Interviewer: What is the target?

Designer: A DUF3263 domain-containing protein from Micrococcaceae. The binder is a nanobody.

Interviewer: Here are the starting sequences, each numbered sequentially, without an antibody numbering scheme.

Target: MGFDPNEPEQRRRLRAAMKAADIPVSELWLKYFSLSGDAGEYEVEAYLQGLLSLPPVQRDLLALAANELIDDLPRPRAPYSDDFDSGPASGVPDSAGEGQPGTEDSTSRQPDRDE

Nanobody: EVQLVESGGGLVQPGGSLRLSCTASGMSGIVIEMGWYRQAPGNQRELAATIRGGRSTNYADSVKGRFTISRDKNTVYLQMNSLKPEDTAVYYCHLKEFYGGGRTEDYWGQGTQVTVSS

In silico complex, binder last:
């Protein structure tokens, strides 16, 4: 029975965050479930569409799930002049050439931004 | 008030096994995670194992394959096999509770000593 007059705005802002971060309902629900959420995926989808109300703590747990997914996203990075692929003279995508000094922070470039 | 009661520590020879348990009570929110951390003398407290949703586990590399975390309702267990001298530490039960409103709280047990000595 406990209708929360802020629920529509909370829903709207959650949907906006999901859209901005490109988070599908299925990914949100899996994270929410891992946090011990007790609503099913269909109930969460219905909530997001305004067809079902959820208790405040469950709505907040959905927000926590979304925020954890957002916090795990890589931040965009702008390239330095030496982040571009070079012709044969420069050599390697992973920059394993002998002592190539052009890339800062390159001691471990595994999730590296040669994109 | 959340209370965490630990048991199962002790002295064991290398290669031996111990089973830690921790029972939580007094929660008013959602228990989103339980786990075990450990602290050897002179070191920082470090993660040993955590469990979410009763099945989603995470282990420190140093204990993978030897330790198994499990949870039954509000009790968390750590089965420690193939114990080594470097596993000697105080083991702390940990619980993360979510109250809504973006608020979480971390609770810690008093710690139980595990000593692995030949």
């Amino acid at each position: 029975m406990g209708f929360d007059p802020n629920e529509p705005e909370q829903r709207r802002r959650l949907r906006a965050a999901m859209k901005a971060a490109d988070i599908p309902v299925s990914e949100l629900w899996l994270k929410y479930f891992s946090l011990s959420g007790d609503a099913g995926e269909y109930e969460v989808e219905a909530y997001l569409q305004g067809l079902l109300s959820l208790p405040p703590v469950q709505r907040d747990l959905l927000a926590l799930a979304a925020n954890e997914l957002i916090d795990d996203l890589p931040r965009p990075r702008a390239p330095y002049s030496d982040d571009f692929d070079s012709g044969p003279a420069s050599g390697v995508p992973d920059s394993a050439g002998e002592g190539q000094p052009g890339t800062e922070d390159s001691t471990s470039r595994q999730p590296d931004r040669d994109e | 008030e959340v209370q965490l009661v630990e048991s199962g520590g002790g002295l064991v020879q290398p290669g031996g096994s111990l089973r830690l348990s921790c029972t939580a009570s007094g929660m008013s929110g959602i228990v989103i995670e339980m786990g075990w951390y450990r602290q050897a003398p002179g070191n920082q407290r470090e993660l040993a194992a955590t469990i979410r949703g009763g099945r989603s586990t995470n282990y420190a590399d140093s204990v993978k394959g030897r330790f198994t975390i499990s949870r039954d309702k509000n009790t968390v267990y750590l089965q420690m096999n193939s114990l080594k001298p470097e596993d000697t530490a105080v083991y702390y039960c940990h619980l993360k509770e979510f109250y809504g409103g973006g608020r979480t709280e971390d609770y810690w047990g008093q710690g139980t000593q595990v000593t692995v000595s030949s």

Where is the site?

Designer: It is mostly helical, taking in target Lys31, Phe33 to Leu35, Pro56 to Gln58, Asp60, Leu61, Leu64 and Glu68, plus Ser36 in a loop. All structures and binding outcomes here are computed, and none is measured.

Interviewer: What does the swap Arg52His do in the nanobody's CDR2?

Designer: It is predicted to be neutral. Arg52 packs against target Ser34 and Leu35 and forms a salt bridge with Glu68, though near the like-charged Lys31. Histidine touches Leu35 and hydrogen-bonds to Glu68. Binder Gly54 gains a backbone hydrogen bond to target Ser34, while binder Val31 loses its own to Ser36. These changes may cancel, and the starting design remains the incumbent, the best so far.

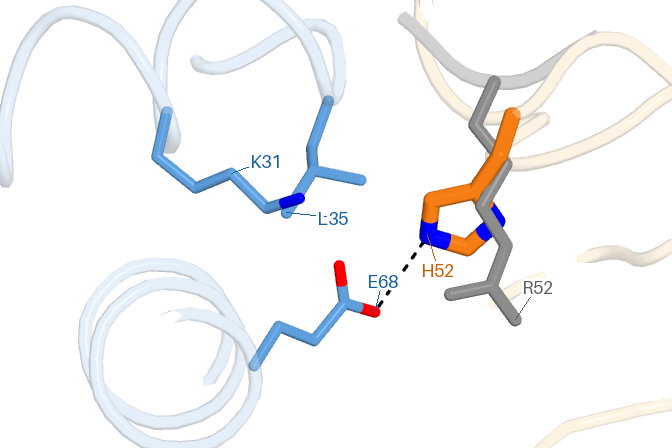
Arg52His by target Lys31, Leu35 and Glu68, with the old binder laid onto the new pose (old side chain gray, new orange, target blue). Here and below, any dashes link polar atoms that lie close in one sampled model; some don't hold up in repeat predictions, and the text doesn't count them.

Interviewer: And Phe98Met in CDR3?

Designer: It underperforms badly in silico. Phe98 rests against target Asp60, Leu61 and Leu64, whereas the methionine variant cannot be placed reliably. A flexible chain may cover those leucines less well than a flat ring.

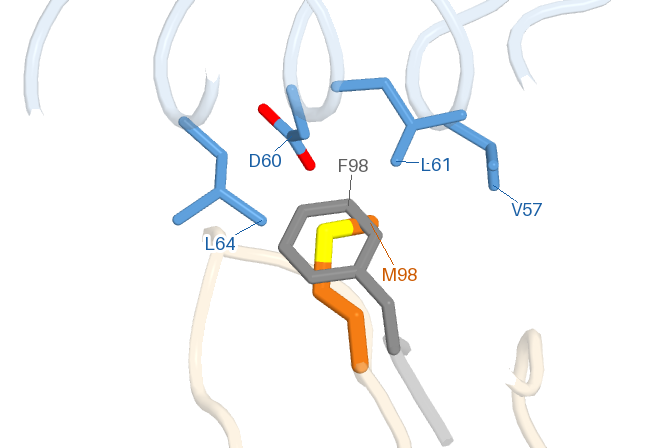
Phe98Met beside target Asp60, Leu61 and Leu64.

Interviewer: What about Val31Glu in CDR1?

Designer: The swap is predicted to be strongly deleterious. Val31 bonds to target Ser36 through its backbone, which glutamate could also do, so that contact does not explain the loss. No dependable binding mode emerges.

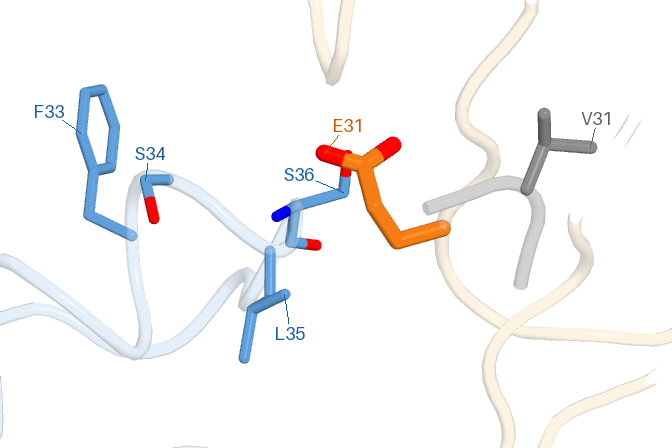
Val31Glu laid onto the earlier pose, near target Leu35 and Ser36.

Interviewer: How does Gly100Asn fare in CDR3?

Designer: It performs on a par with the incumbent in silico and is not kept. Glycine only grazes target Val57 and Asp60. Asparagine settles against Pro56 and Val57, but the added contact brings no evident benefit.

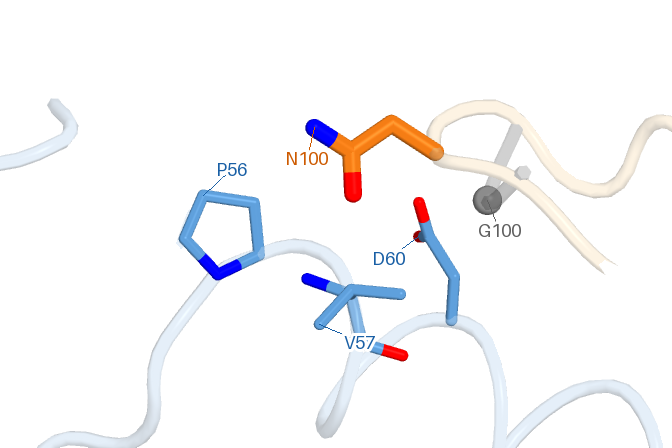
Gly100Asn with target Pro56, Val57 and Asp60.

Interviewer: And Ile30Arg in CDR1?

Designer: It is predicted to be deleterious. Ile30 lightly brushes target Leu35, Ser36, Val57, Gln58 and Leu61. The arginine variant's placement is uncertain, and a long, charged side chain may suit this partly hydrophobic patch poorly.

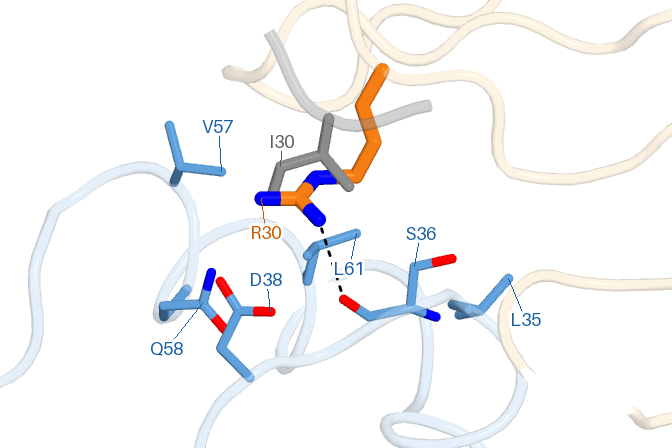
Ile30Arg among target Leu35, Ser36, Val57 and Leu61.

Interviewer: What happens with Phe98Tyr?

Designer: It underperforms by a wide margin in silico, with no trustworthy model of the complex. Tyrosine adds only a hydroxyl, so the ring's place against target Leu61 and Leu64 may leave little room or no partner for a polar group.

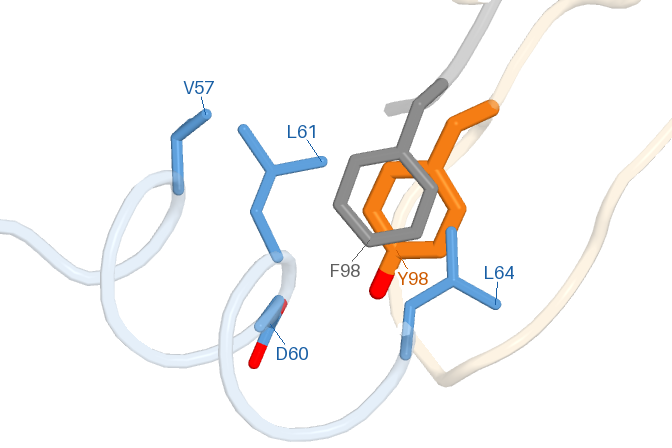
Phe98Tyr near target Asp60, Leu61 and Leu64.

Interviewer: And Arg52Thr?

Designer: The predicted effect is deleterious, and the binding mode is unresolved. Threonine cannot form arginine's salt bridge and is probably too short to reach target Glu68.

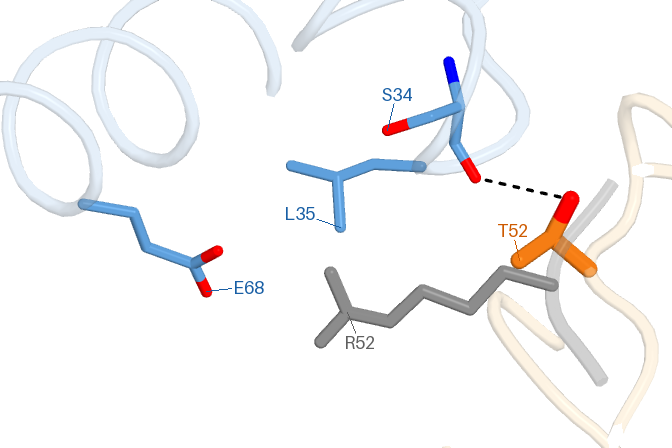
Arg52Thr with target Ser34, Leu35 and Glu68.

Interviewer: How about Arg52Tyr?

Designer: This variant underperforms severely in silico. Tyrosine gives up the charge that pairs with target Glu68, and its large ring may fit awkwardly beside Leu35, though there is no credible pose to check.

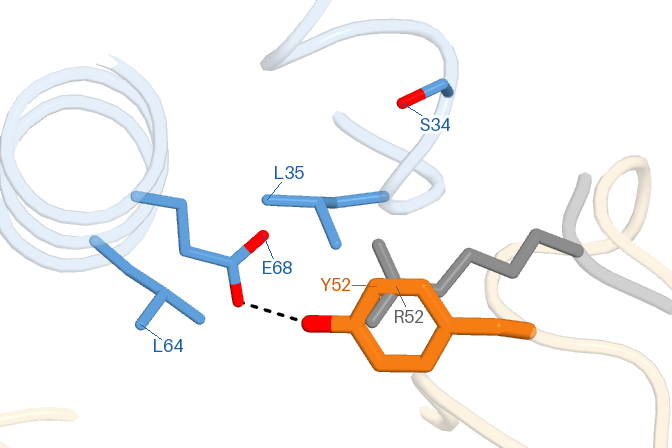
Arg52Tyr beside target Leu35, Leu64 and Glu68.

Interviewer: What does Ile30Leu do?

Designer: It is predicted to be deleterious, with no settled position on the target. Leucine is similarly hydrophobic but branches farther from the backbone. Shape may matter, although isoleucine's faint contacts do not explain the difference.

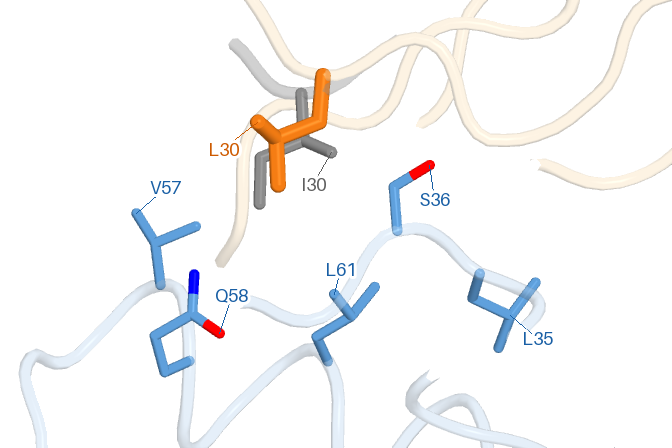
Ile30Leu among target Leu35, Val57, Gln58 and Leu61.

Interviewer: And Arg52Asn?

Designer: It underperforms in silico and yields no convincing complex. Asparagine can donate hydrogen bonds, but it is short and uncharged, and may struggle to span target Leu35 and Glu68 as arginine does.

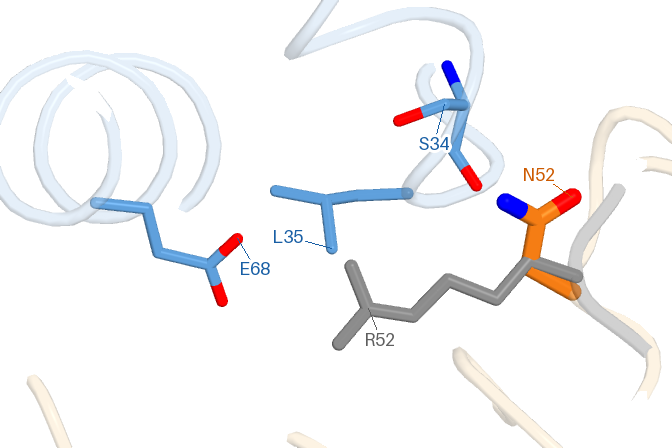
Arg52Asn laid onto the earlier pose, by target Ser34, Leu35 and Glu68.

Interviewer: What about Phe98Val?

Designer: Valine is predicted to be highly deleterious, leaving the docking uncertain. It is hydrophobic but probably too small to replace the ring against target Asp60, Leu61 and Leu64.

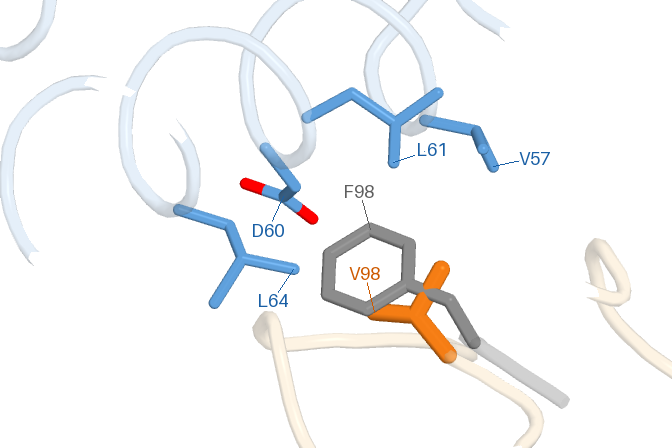
Phe98Val facing target Asp60, Leu61 and Leu64.

Interviewer: And Gly100Ser?

Designer: It outperforms the starting design in silico and becomes the incumbent. Where glycine hardly meets the target, serine packs against Val57 and hydrogen-bonds to Asp60. Its small hydroxyl group plausibly suits that carboxylate, a bond the asparagine variant lacks.

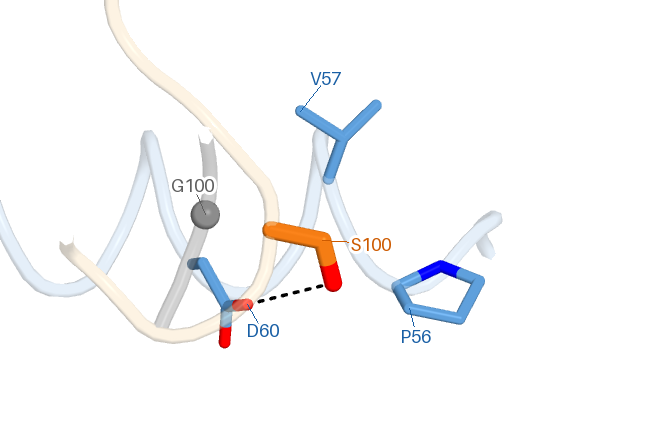
Gly100Ser with target Pro56, Val57 and Asp60.

Interviewer: With Ser100 in place, how does Arg52Lys fare?

Designer: It is predicted to be deleterious. Lysine keeps the salt bridge to target Glu68 and the like charge near Lys31, but loses arginine's packing against Leu35. Positive charge alone seems insufficient.

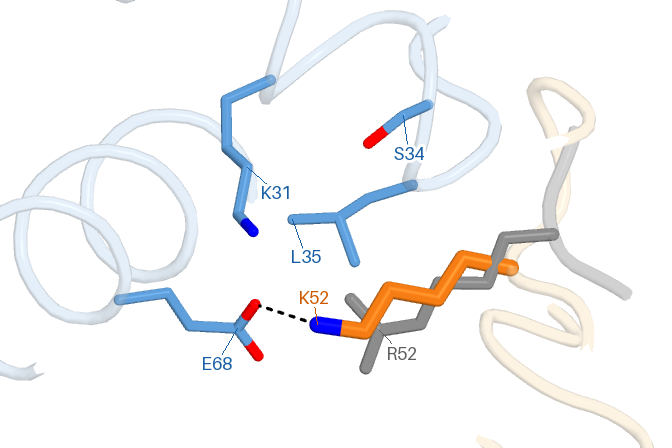
Arg52Lys near target Lys31, Leu35 and Glu68.

Interviewer: And Arg52Tyr on this background?

Designer: It underperforms the incumbent in silico. Tyrosine touches target Leu35 and trades the Glu68 salt bridge for a hydrogen bond. Binder Gly54 gains a backbone bond to target Ser34, and Ser100 reaches Pro56. However, binder Ile32 loses target Leu35 and Ser100 loses its bond to Asp60. Histidine makes similar local contacts, so the cost may lie in these wider shifts.

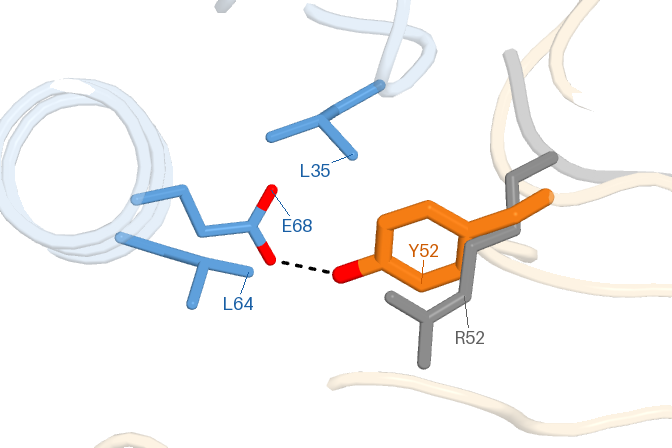
Arg52Tyr by target Leu35, Leu64 and Glu68, with the old binder laid onto the new pose.

Interviewer: What does Ser100Pro do?

Designer: The prediction is that it is deleterious, and the pose is unreliable. Proline removes the hydroxyl that can bond to target Asp60 and restricts the backbone, which may distort CDR3.

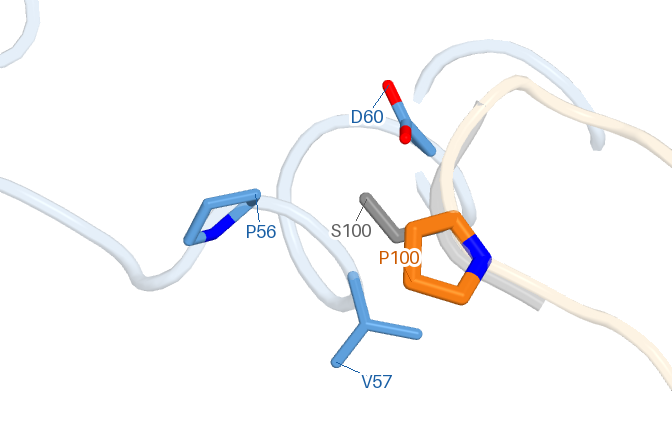
Ser100Pro beside target Pro56, Val57 and Asp60.

Interviewer: How about Gly53Lys in CDR2?

Designer: It outperforms by a large margin in silico, so the new incumbent carries Gly53Lys/Gly100Ser. Lysine keeps glycine's backbone hydrogen bond to target Ser34 and adds packing against Phe33, Ser34 and Ser36. Binder Arg52 also regains contact with Ser34. No new salt bridge appears, so the gain probably comes from the long side chain covering more surface.

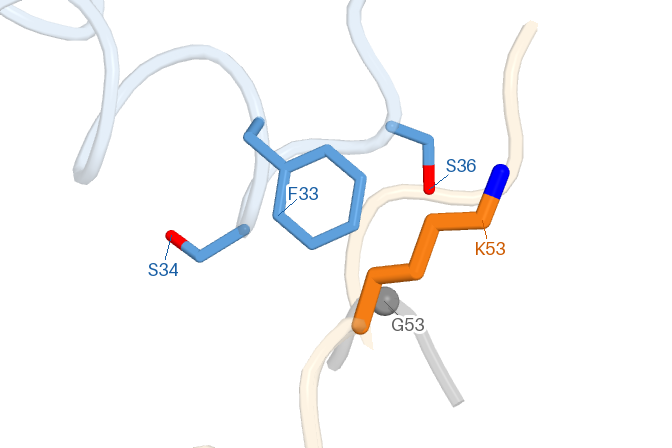
Gly53Lys with target Phe33, Ser34 and Ser36.

Interviewer: And Ile32Phe in CDR1?

Designer: It is predicted to be severely deleterious. Ile32 sits against target Leu35, and a bulkier ring may crowd that spot, though the variant's placement is too doubtful to confirm this.

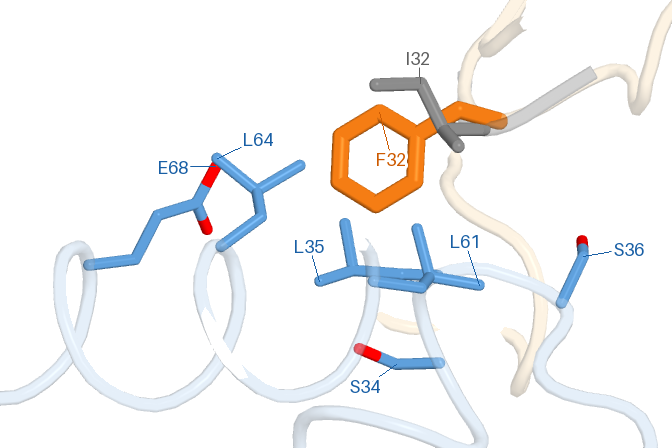
Ile32Phe laid onto the earlier pose, near target Leu35, Leu61 and Leu64.

Interviewer: What about Phe98Tyr on this incumbent?

Designer: Again it underperforms heavily in silico, without a well-defined complex. Phe98 now contacts target Val57 as well as Asp60, Leu61 and Leu64, and this largely nonpolar pocket still seems unable to take a hydroxyl.

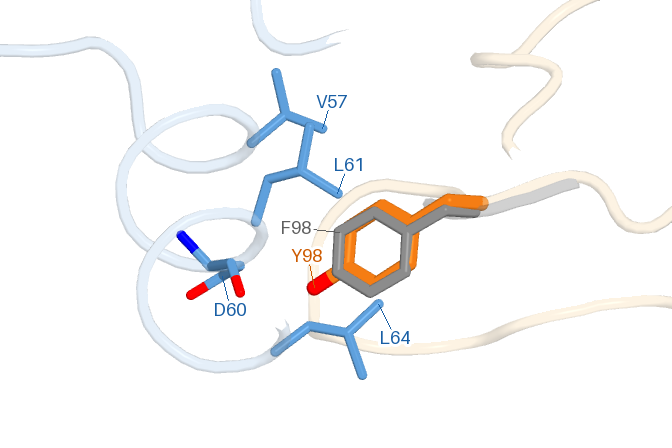
Phe98Tyr among target Val57, Asp60, Leu61 and Leu64.

Interviewer: Which design is best overall?

Designer: Gly53Lys/Gly100Ser, which far outperforms the start in silico, although confidence in its predicted interface is only moderate. In that model Ser100 still touches target Val57, but its hydrogen bond to Asp60 is absent, so that bond is a tentative explanation.

Final nanobody: EVQLVESGGGLVQPGGSLRLSCTASGMSGIVIEMGWYRQAPGNQRELAATIRKGRSTNYADSVKGRFTISRDKNTVYLQMNSLKPEDTAVYYCHLKEFYSGGRTEDYWGQGTQVTVSS

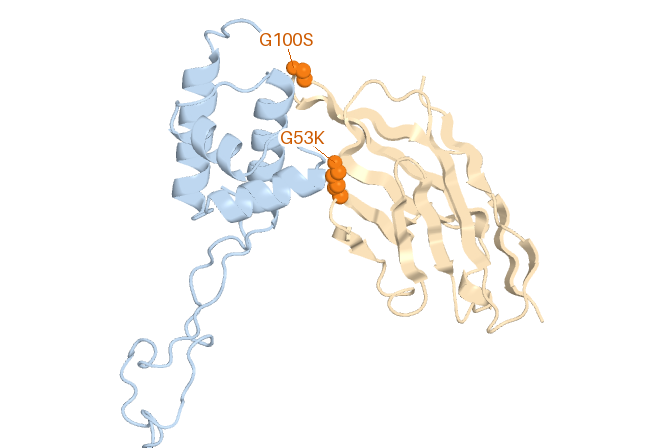
The whole final complex, target pale blue and binder pale orange, with side chains that differ from the start as orange spheres.

Interviewer: What does this target want from a binder?

Designer: The predictions favor a hydrophobic center: binder Phe98 against target Val57, Leu61 and Leu64, Ile32 against Leu35, and Ile30 against Ser36, Val57 and Leu61. Binder position 52 does best with a side chain that meets both target Leu35 and Glu68, arginine or comparably histidine. Beside it, a long lysine at 53 covers target Phe33, Ser34 and Ser36, while a small serine suits position 100. The backbones of binder Val31, Lys53 and Gly101 hydrogen-bond to target Ser36, Ser34 and Asp60, respectively.

The predictions disfavor even conservative replacements at binder positions 30 and 98, glutamate at 31, a bulky ring at 32, proline at 100, and lysine, tyrosine or short polar residues at 52.